Designing a nanobody against a bacterial dihydrolipoamide acyltransferase

The target is the dihydrolipoamide acyltransferase component of a bacterial branched-chain alpha-keto acid dehydrogenase complex.

Target sequence: MAEISFPLPDLGEGLIDATVLEWIVAVGDQVERNQPLVEVETTKSSLELPSPQAGKVLRIHGEPGDTINVGEELIVFEVADDTAGIVGTVPQEAAPKRRVRLSANLDED

Starting nanobody, numbered sequentially rather than by an antibody scheme: QVQLQESGGGLEQPGGSLRLSCATSGVISNFLVVGWYRQAPGKQRELVATFTRIGTTYYADFVEGRFTISRDNAKNTVYLQMNGLRPEDTAVYYCHARERRGRYLDFDDYWGQGTQVTVSS

Computed backbone of the complex, before any changes:
């Protein structure tokens, strides 16, 4: 089991930060590579940031309205050390994490 | 209190097609994300496809270009067009919608009761 931290990526066009508009995922969610994580706003436009890989969301940084700099930690995942070794069974379903609000999440990080 | 109702499941042959529908009682353009999940016997529920508020689609790798998610805002309905069906696609398919309730990552998640898709071998 490992943690992988991902920063706000280089957004191009000289952009150095973005403002969080909406998170689409919550702590405890299993996400997949390329699954949309968060909508952010820059001086040029709004865009959705995709997940760089599969993993379980452990921590999220930036509440709606917060400005995050490129390079600052945005999200942390828990990943299996060797998911390619899990044959015939997916150990974590990408099932919805809750039917309740995120504030009822058991793990703040 | 959003309610989701799936329909369109059934029995198909390999290579066949089905179109799933998910009627919502809410305003579909207000959801942060809508999507389809599936759960086969003896397996955990897995994400199939999503459609976000700003129009971005995501598909799981196993879809391999065979399924298309779409929405009709006027009808408050989400669709999953399923082509090239395989026996491995046999599962109960669930519609999902996530709505923001307030600040601080506070969400409501809504689920339908599911529709069975069976692909004979």
């Amino acid at each position: 089991m490992a943690e992988i931290s991902f920063p706000l990526p280089d957004l191009g066009e000289g952009l150095i930060d973005a403002t969080v508009l909406e998170w689409i995922v919550a702590v405890g969610d299993q996400v997949e590579r390329n699954q949309p994580l968060v909508e952010v706003e820059t001086t040029k436009s709004s865009l959705e940031l995709p997940s760089p890989q599969a993993g379980k969301v452990l921590r999220i940084h930036g509440e709606p309205g917060d400005t995050i700099n490129v390079g600052e930690e945005l999200i942390v995942f828990e990943v299996a050390d060797d998911t390619a070794g899990i044959v015939g069974t997916v150990p974590q379903e990408a099932a919805p994490k809750r039917r309740v609000r995120l504030s009822a999440n058991l793990d703040e990080d | 209190q959003v309610q989701l109702q799936e329909s369109g499941g059934g029995l198909e042959q390999p290579g066949g097609s089905l179109r799933l529908s998910c009627a919502t009682s809410g305003v579909i353009s207000n959801f942060l994300v809508v999507g389809w999940y599936r759960q086969a016997p003896g397996k955990q529920r897995e994400l199939v496809a999503t459609f976000t508020r700003i129009g971005t689609t995501y598909y799981a790798d196993f879809v391999e270009g065979r399924f298309t998610i779409s929405r009709d805002n006027a009808k408050n309905t989400v669709y999953l067009q399923m082509n090239g069906l395989r026996p491995e696609d046999t599962a109960v398919y669930y519609c999902h919608a996530r709505e923001r309730r307030g600040r601080y990552l506070d969400f409501d998640d809504y689920w339908g009761q599911g529709t069975q898709v069976t692909v004979s071998s």

Every structure and binding outcome here is a computed prediction, and nothing has been measured.

The first step pairs V33E with Y58D, which makes predicted binding much weaker. In the starting design, the binder's Val33 in CDR1 rests on the target's Ile24, and Tyr58 in CDR2 lies across the target's Glu32, Asn34, Gln35 and Pro36. The variant cannot be placed reliably on the target. Trading two packing side chains for negative charges plausibly suits this acidic surface poorly, though neither replacement can be blamed individually. Both are dropped.

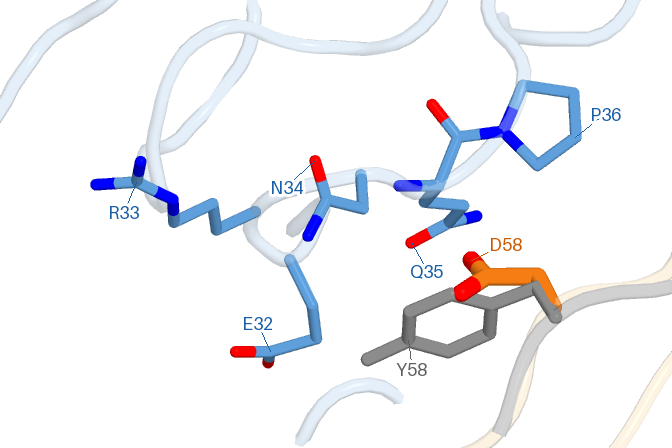
Y58D laid onto the earlier pose near target residues Glu32 to Pro36, with the old side chain gray, the new one orange and the target's residues blue. These views use one predicted model apiece and draw its polar contacts as dashes; some don't hold up in repeat predictions, and the text doesn't count them.

The next step is Y104F in CDR3. Versus the starting design, it is predicted to bind better. Tyr104 touches only the target's Glu63, whereas Phe104, in a shifted pose, reaches Ile60, Gly62, Glu63 and Pro64. Losing the hydroxyl may help the ring settle against this patch in this design. This becomes the best design so far.

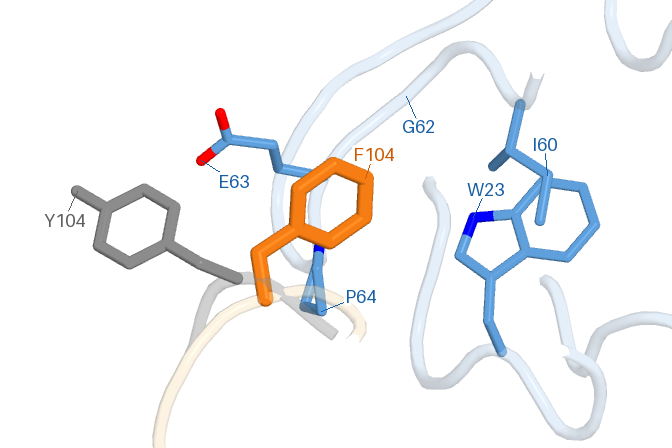
Y104F with the target's Trp23, Ile60, Gly62, Glu63 and Pro64.

Then come I54R and Y58F, both in CDR2. One would expect this variant to bind more tightly than the best design so far. Ile54 packs only against the target's Glu48. Arg54 extends along Glu39, Ser46 and Glu48 and hydrogen bonds to both the side chain and backbone of Ser46, putting a positive charge near two acids. Phe58 keeps the tyrosine's contacts with the target's Asn34, Gln35 and Pro36, and regains Glu32 as the pose moves. Either replacement could be responsible, and both are carried forward.

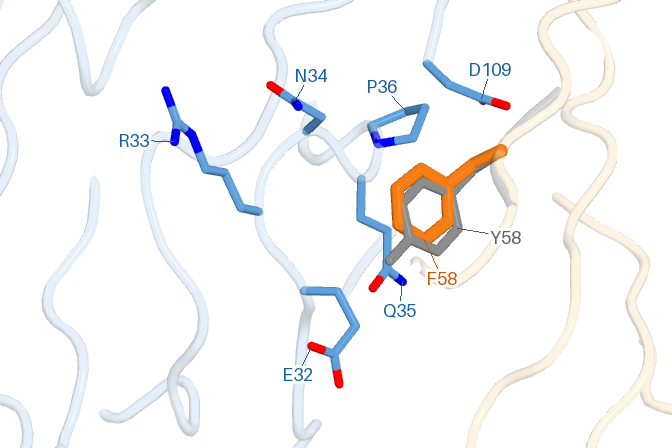
Y58F near target residues Glu32 to Pro36, with the old binder laid onto the new pose.

R53Q, also in CDR2, makes no real difference to predicted binding. Arg53 forms a salt bridge with the target's Glu39, while Gln53 has no lasting contact. The bridge seems to add little, perhaps because water competes for both charges. Arg53 stays.

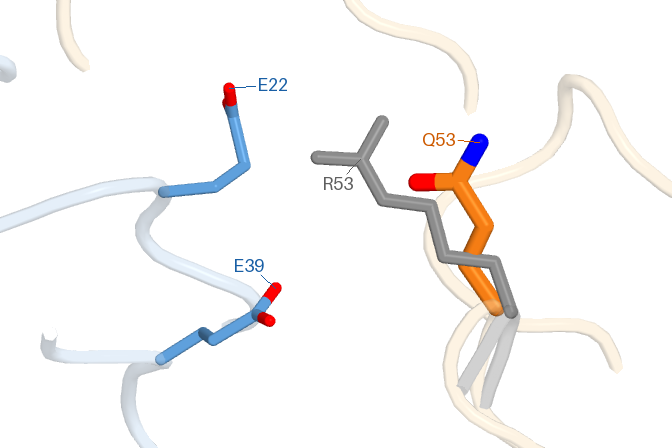
R53Q with the target's Glu22 and Glu39.

The following step combines T52K in CDR2 with F107Y in CDR3. Against the best design so far, the pair is predicted to bind far worse. The binder's Thr52 fits against the target's Pro36 and Glu48 and hydrogen bonds to Glu48, while its Phe107 rests on Trp23 and Ala26. With both replaced, no dependable pose emerges. Lysine may be too long for the threonine's space, or the added hydroxyl may disturb a nonpolar contact; this step cannot tell which. Neither is kept.

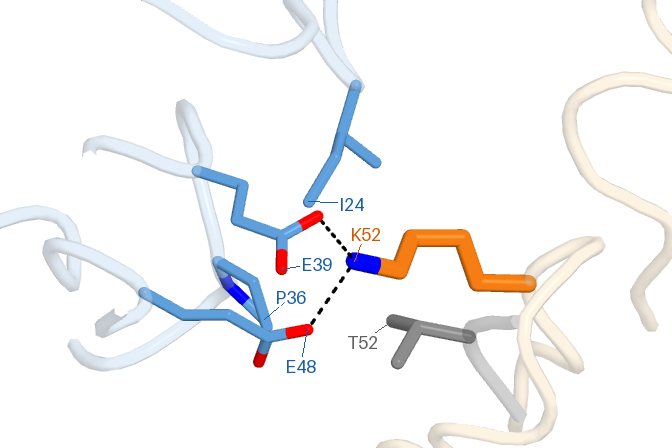
T52K with the target's Ile24, Pro36, Glu39 and Glu48.

With R53N, one would expect binding about as tight as that of the best design so far. The salt bridge to the target's Glu39 disappears, the pose shifts, and Asn53 finds no steady partner. Two neutral amides now substitute without clear cost, suggesting that this charge is dispensable. With nothing gained, Arg53 remains.

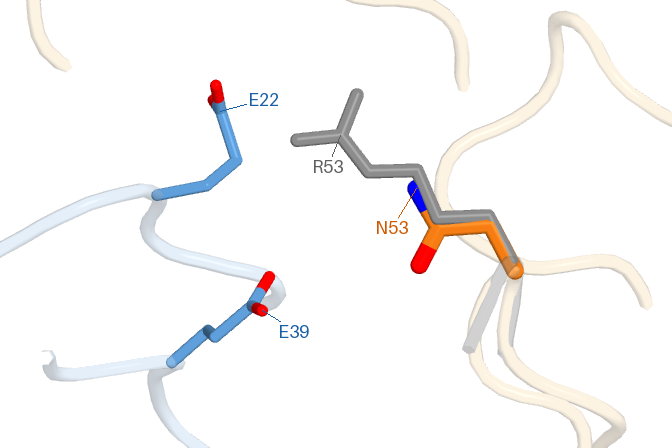
R53N with the target's Glu22 and Glu39.

L32Q in CDR1 makes predicted binding weaker. Leu32 packs against the target's Glu22. Gln32 keeps that contact and adds a hydrogen bond to it, with a change in pose. The new bond may not repay the cost of pulling two polar groups out of water. Leu32 is retained.

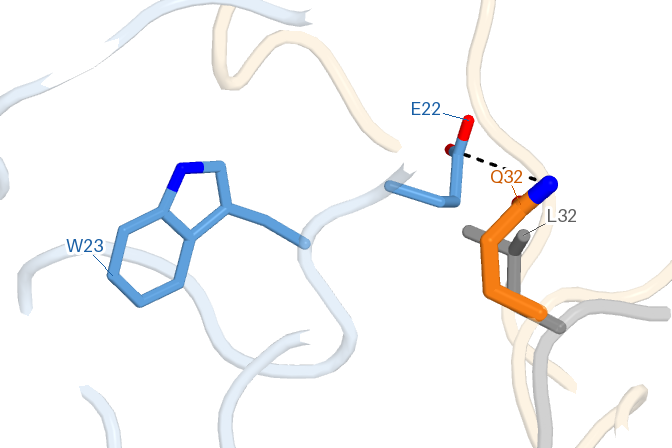
L32Q beside the target's Glu22 and Trp23.

At the same position, L32K is modelled to bind worse than the best design so far. Lys32 still lies against the target's Glu22 and hydrogen bonds to the backbone of Trp23, while the binder's Arg53 gains a salt bridge to Glu22. However, the pose shifts, and the binder's Phe104 and Phe107 lose touch with the target's Ile60 and Trp23, respectively. Both polar replacements suggest that nonpolar packing serves better here, even beside an acid. Leucine stays.

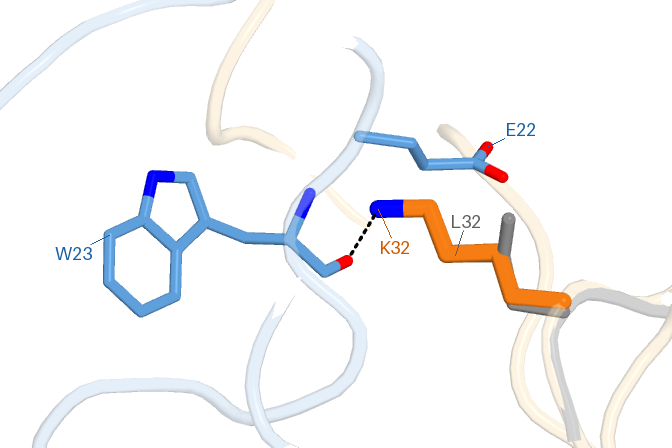
L32K beside the target's Glu22 and Trp23.

Next, I28L in CDR1 is paired with F104Y. One would expect this variant to bind about as tightly as the best design so far. Binder position 28 has no steady target contact with either side chain. Tyr104 keeps the phenylalanine's packing on the target's Gly62, Glu63 and Pro64, and trades packing on Ile60 for hydrogen bonds to the backbones of Ile60 and Gly62. Those bonds, absent in the starting design, may explain why tyrosine is tolerated now, although I28L clouds the comparison. Neither is adopted.

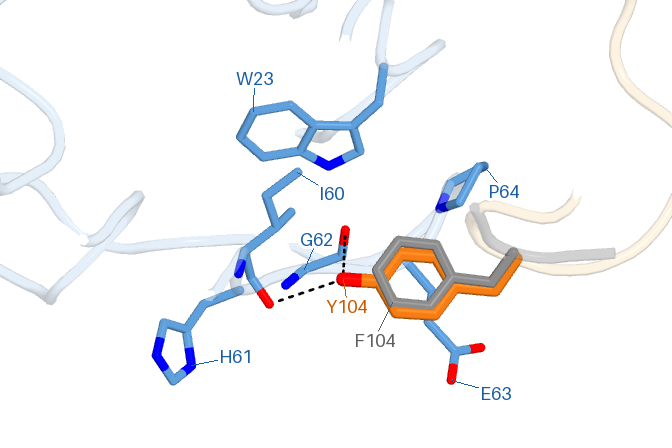
F104Y with the target's Trp23 and Ile60 to Pro64.

R98Y in CDR3 makes computed binding much weaker. Arg98 forms both a salt bridge with the target's Asp29 and a hydrogen bond to the backbone of Ile24. Tyr98 touches and hydrogen bonds to Asp29, but has no charge and misses the backbone. The pose moves, and new packing between the binder's Arg53 and the target's Glu39 evidently does not compensate. Arg98 is kept.

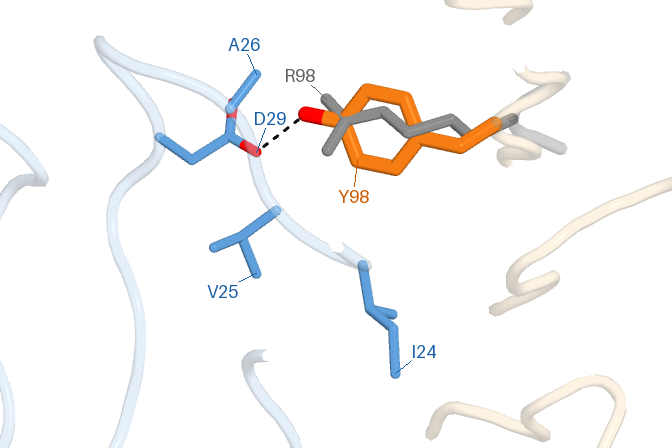
R98Y with the target's Ile24, Val25, Ala26 and Asp29.

Versus the best design so far, F104L is predicted to bind about equally well. The pose shifts, and Leu104 touches only the target's Glu63, giving up Ile60, Gly62 and Pro64. The contacts do not explain why this costs so little. Phe104 stays.

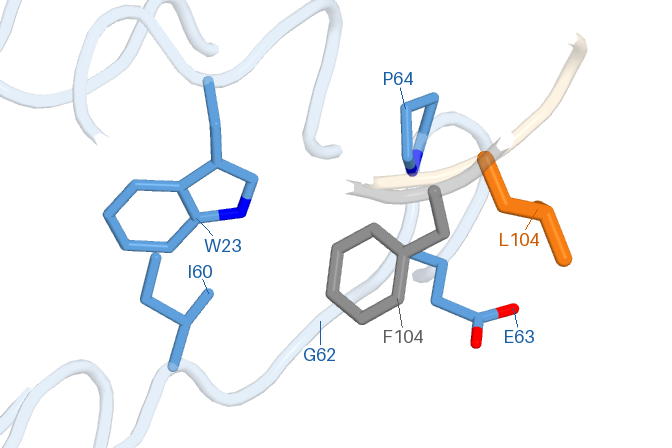
F104L with the target's Trp23, Ile60, Gly62, Glu63 and Pro64.

For T57K in CDR2, one would expect much the same binding as the best design so far. Thr57 only grazes the target's Asp107, and Lys57 makes no persistent contact. The binder's Arg54 also loses its hydrogen bond to the side chain of the target's Ser46, with little apparent effect. An unpaired positive charge seems to offer nothing here, and it is not kept.

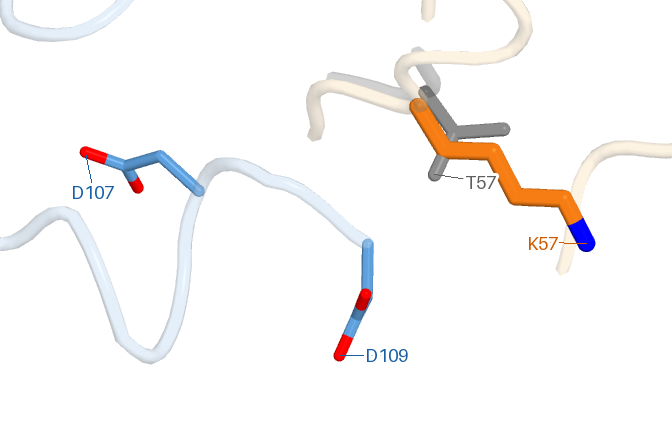
T57K with the target's Asp107 and Asp109.

R98L makes predicted binding far weaker. Leu98 packs on the target's Ile24 but can reproduce neither the arginine's backbone hydrogen bond nor its salt bridge to Asp29. As the pose shifts, the binder's Phe58 leaves the target's Glu32, and Phe104 leaves Ile60. Together with R98Y, this suggests that the arginine's two polar links anchor the wider interface, so it stays.

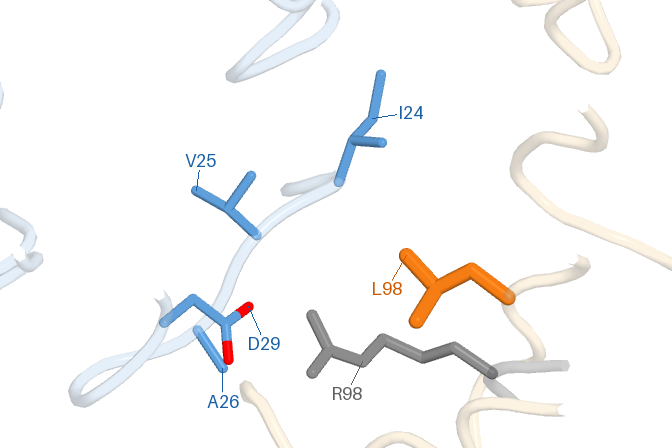
R98L with the target's Ile24, Val25, Ala26 and Asp29.

Compared with the best design so far, R100I in CDR3 is predicted to bind better. Arg100 packs against the target's Glu22 and forms a salt bridge with it; Ile100 keeps only the packing. Elsewhere, the binder's Leu32 gains the target's Ile24 and Phe104 gains Trp23, while Arg54 loses its bond to the Ser46 side chain. A compact nonpolar residue may let its neighbours close in, outweighing the lost bridge. R100I is carried forward.

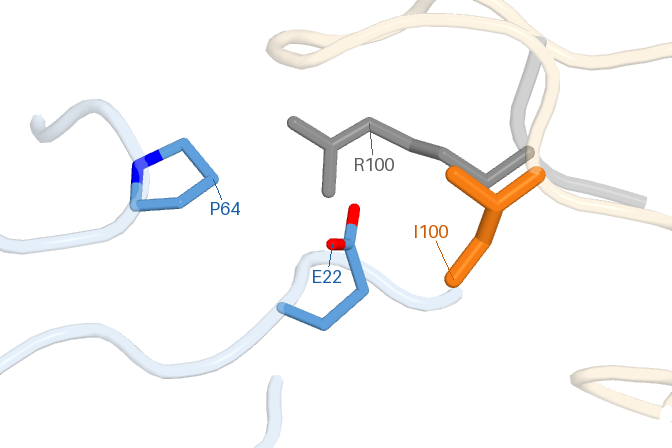
R100I with the target's Glu22 and Pro64.

With L105Y in CDR3, one would expect weaker binding than the best design so far. Leu105 sits on the target's Trp23 and Ile60. Tyr105 keeps Trp23 but contacts Glu63 and Pro64 in place of Ile60. The binder's Phe104 also loses Ile60, and its Arg103 loses a salt bridge to Glu63. The larger ring probably fits this hydrophobic spot poorly and displaces its neighbours. Leu105 remains.

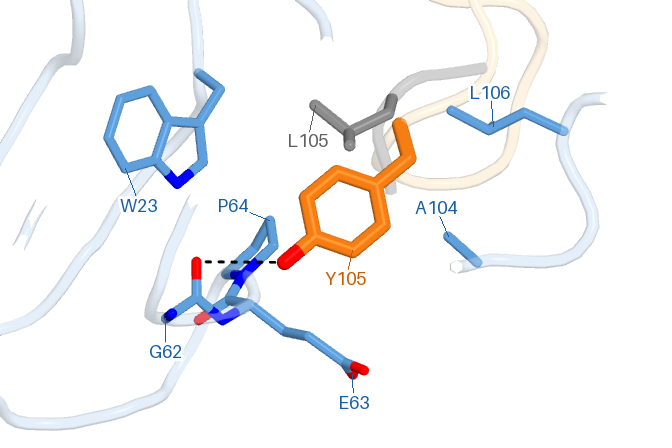
L105Y near the target's Trp23, Gly62, Glu63 and Pro64, with the old binder laid onto the new pose.

F104I makes modelled binding weaker. Phe104 now spans the target's Trp23, Ile60, Gly62, Glu63 and Pro64, while Ile104 touches only Glu63, and the binder's Arg103 loses its salt bridge to that residue. Since leucine was tolerated earlier with equally sparse contacts, losing the ring is not a full explanation. Isoleucine's branching near the backbone may matter, or the ring may count for more after R100I. Phe104 is kept.

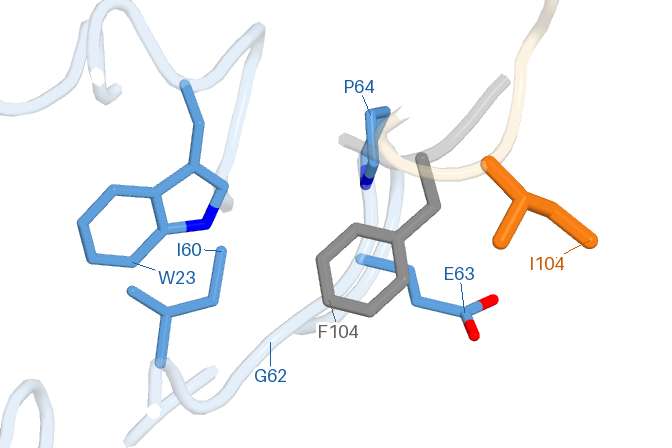
F104I with the target's Trp23, Ile60, Gly62, Glu63 and Pro64.

The best design overall carries I54R, Y58F, R100I and Y104F. It has a confidently modelled interface and is predicted to bind far better than the start.

Final sequence: QVQLQESGGGLEQPGGSLRLSCATSGVISNFLVVGWYRQAPGKQRELVATFTRRGTTFYADFVEGRFTISRDNAKNTVYLQMNGLRPEDTAVYYCHAREIRGRFLDFDDYWGQGTQVTVSS

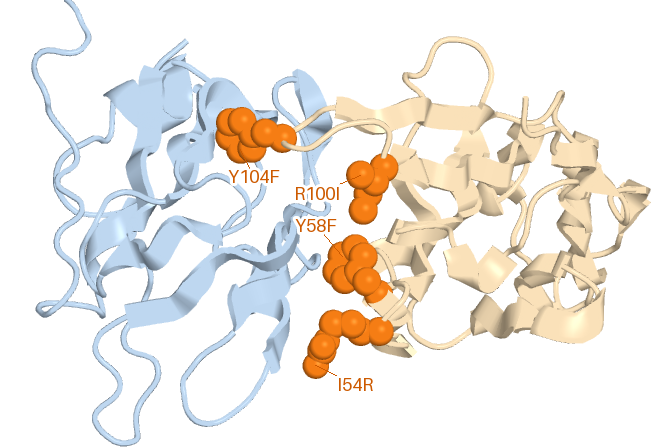
The whole final complex, with the target pale blue, the binder pale orange and the side chains that differ from the start as orange spheres.

For this target, the predictions favor a few well-placed polar contacts amid nonpolar packing. The clearest requirement is arginine at binder position 98, linking the target's Asp29 and Ile24 backbone. Around the target's Glu22, Trp23, Ile24 and Ile60, they favor the binder's Leu32, Ile100, Phe104 and Leu105, although position 104 accepts tyrosine or leucine in some settings. In CDR2, they favor Arg54 near the target's Ser46 and Glu48 together with Phe58 over Glu32 and Asn34 to Pro36. The binder's Val33, Thr52 and Phe107 are worth preserving, though each was changed only as part of a pair, while positions 53 and 57 appear tolerant.

The predictions argue against glutamine or lysine at binder position 32, isoleucine at 104, tyrosine at 105, acids at 33 and 58 together, and T52K combined with F107Y. They also caution against chasing every target acid with a positive charge: the salt bridge from binder position 98 looks crucial, the one from 53 looks optional, and the one from 100 is better exchanged for packing.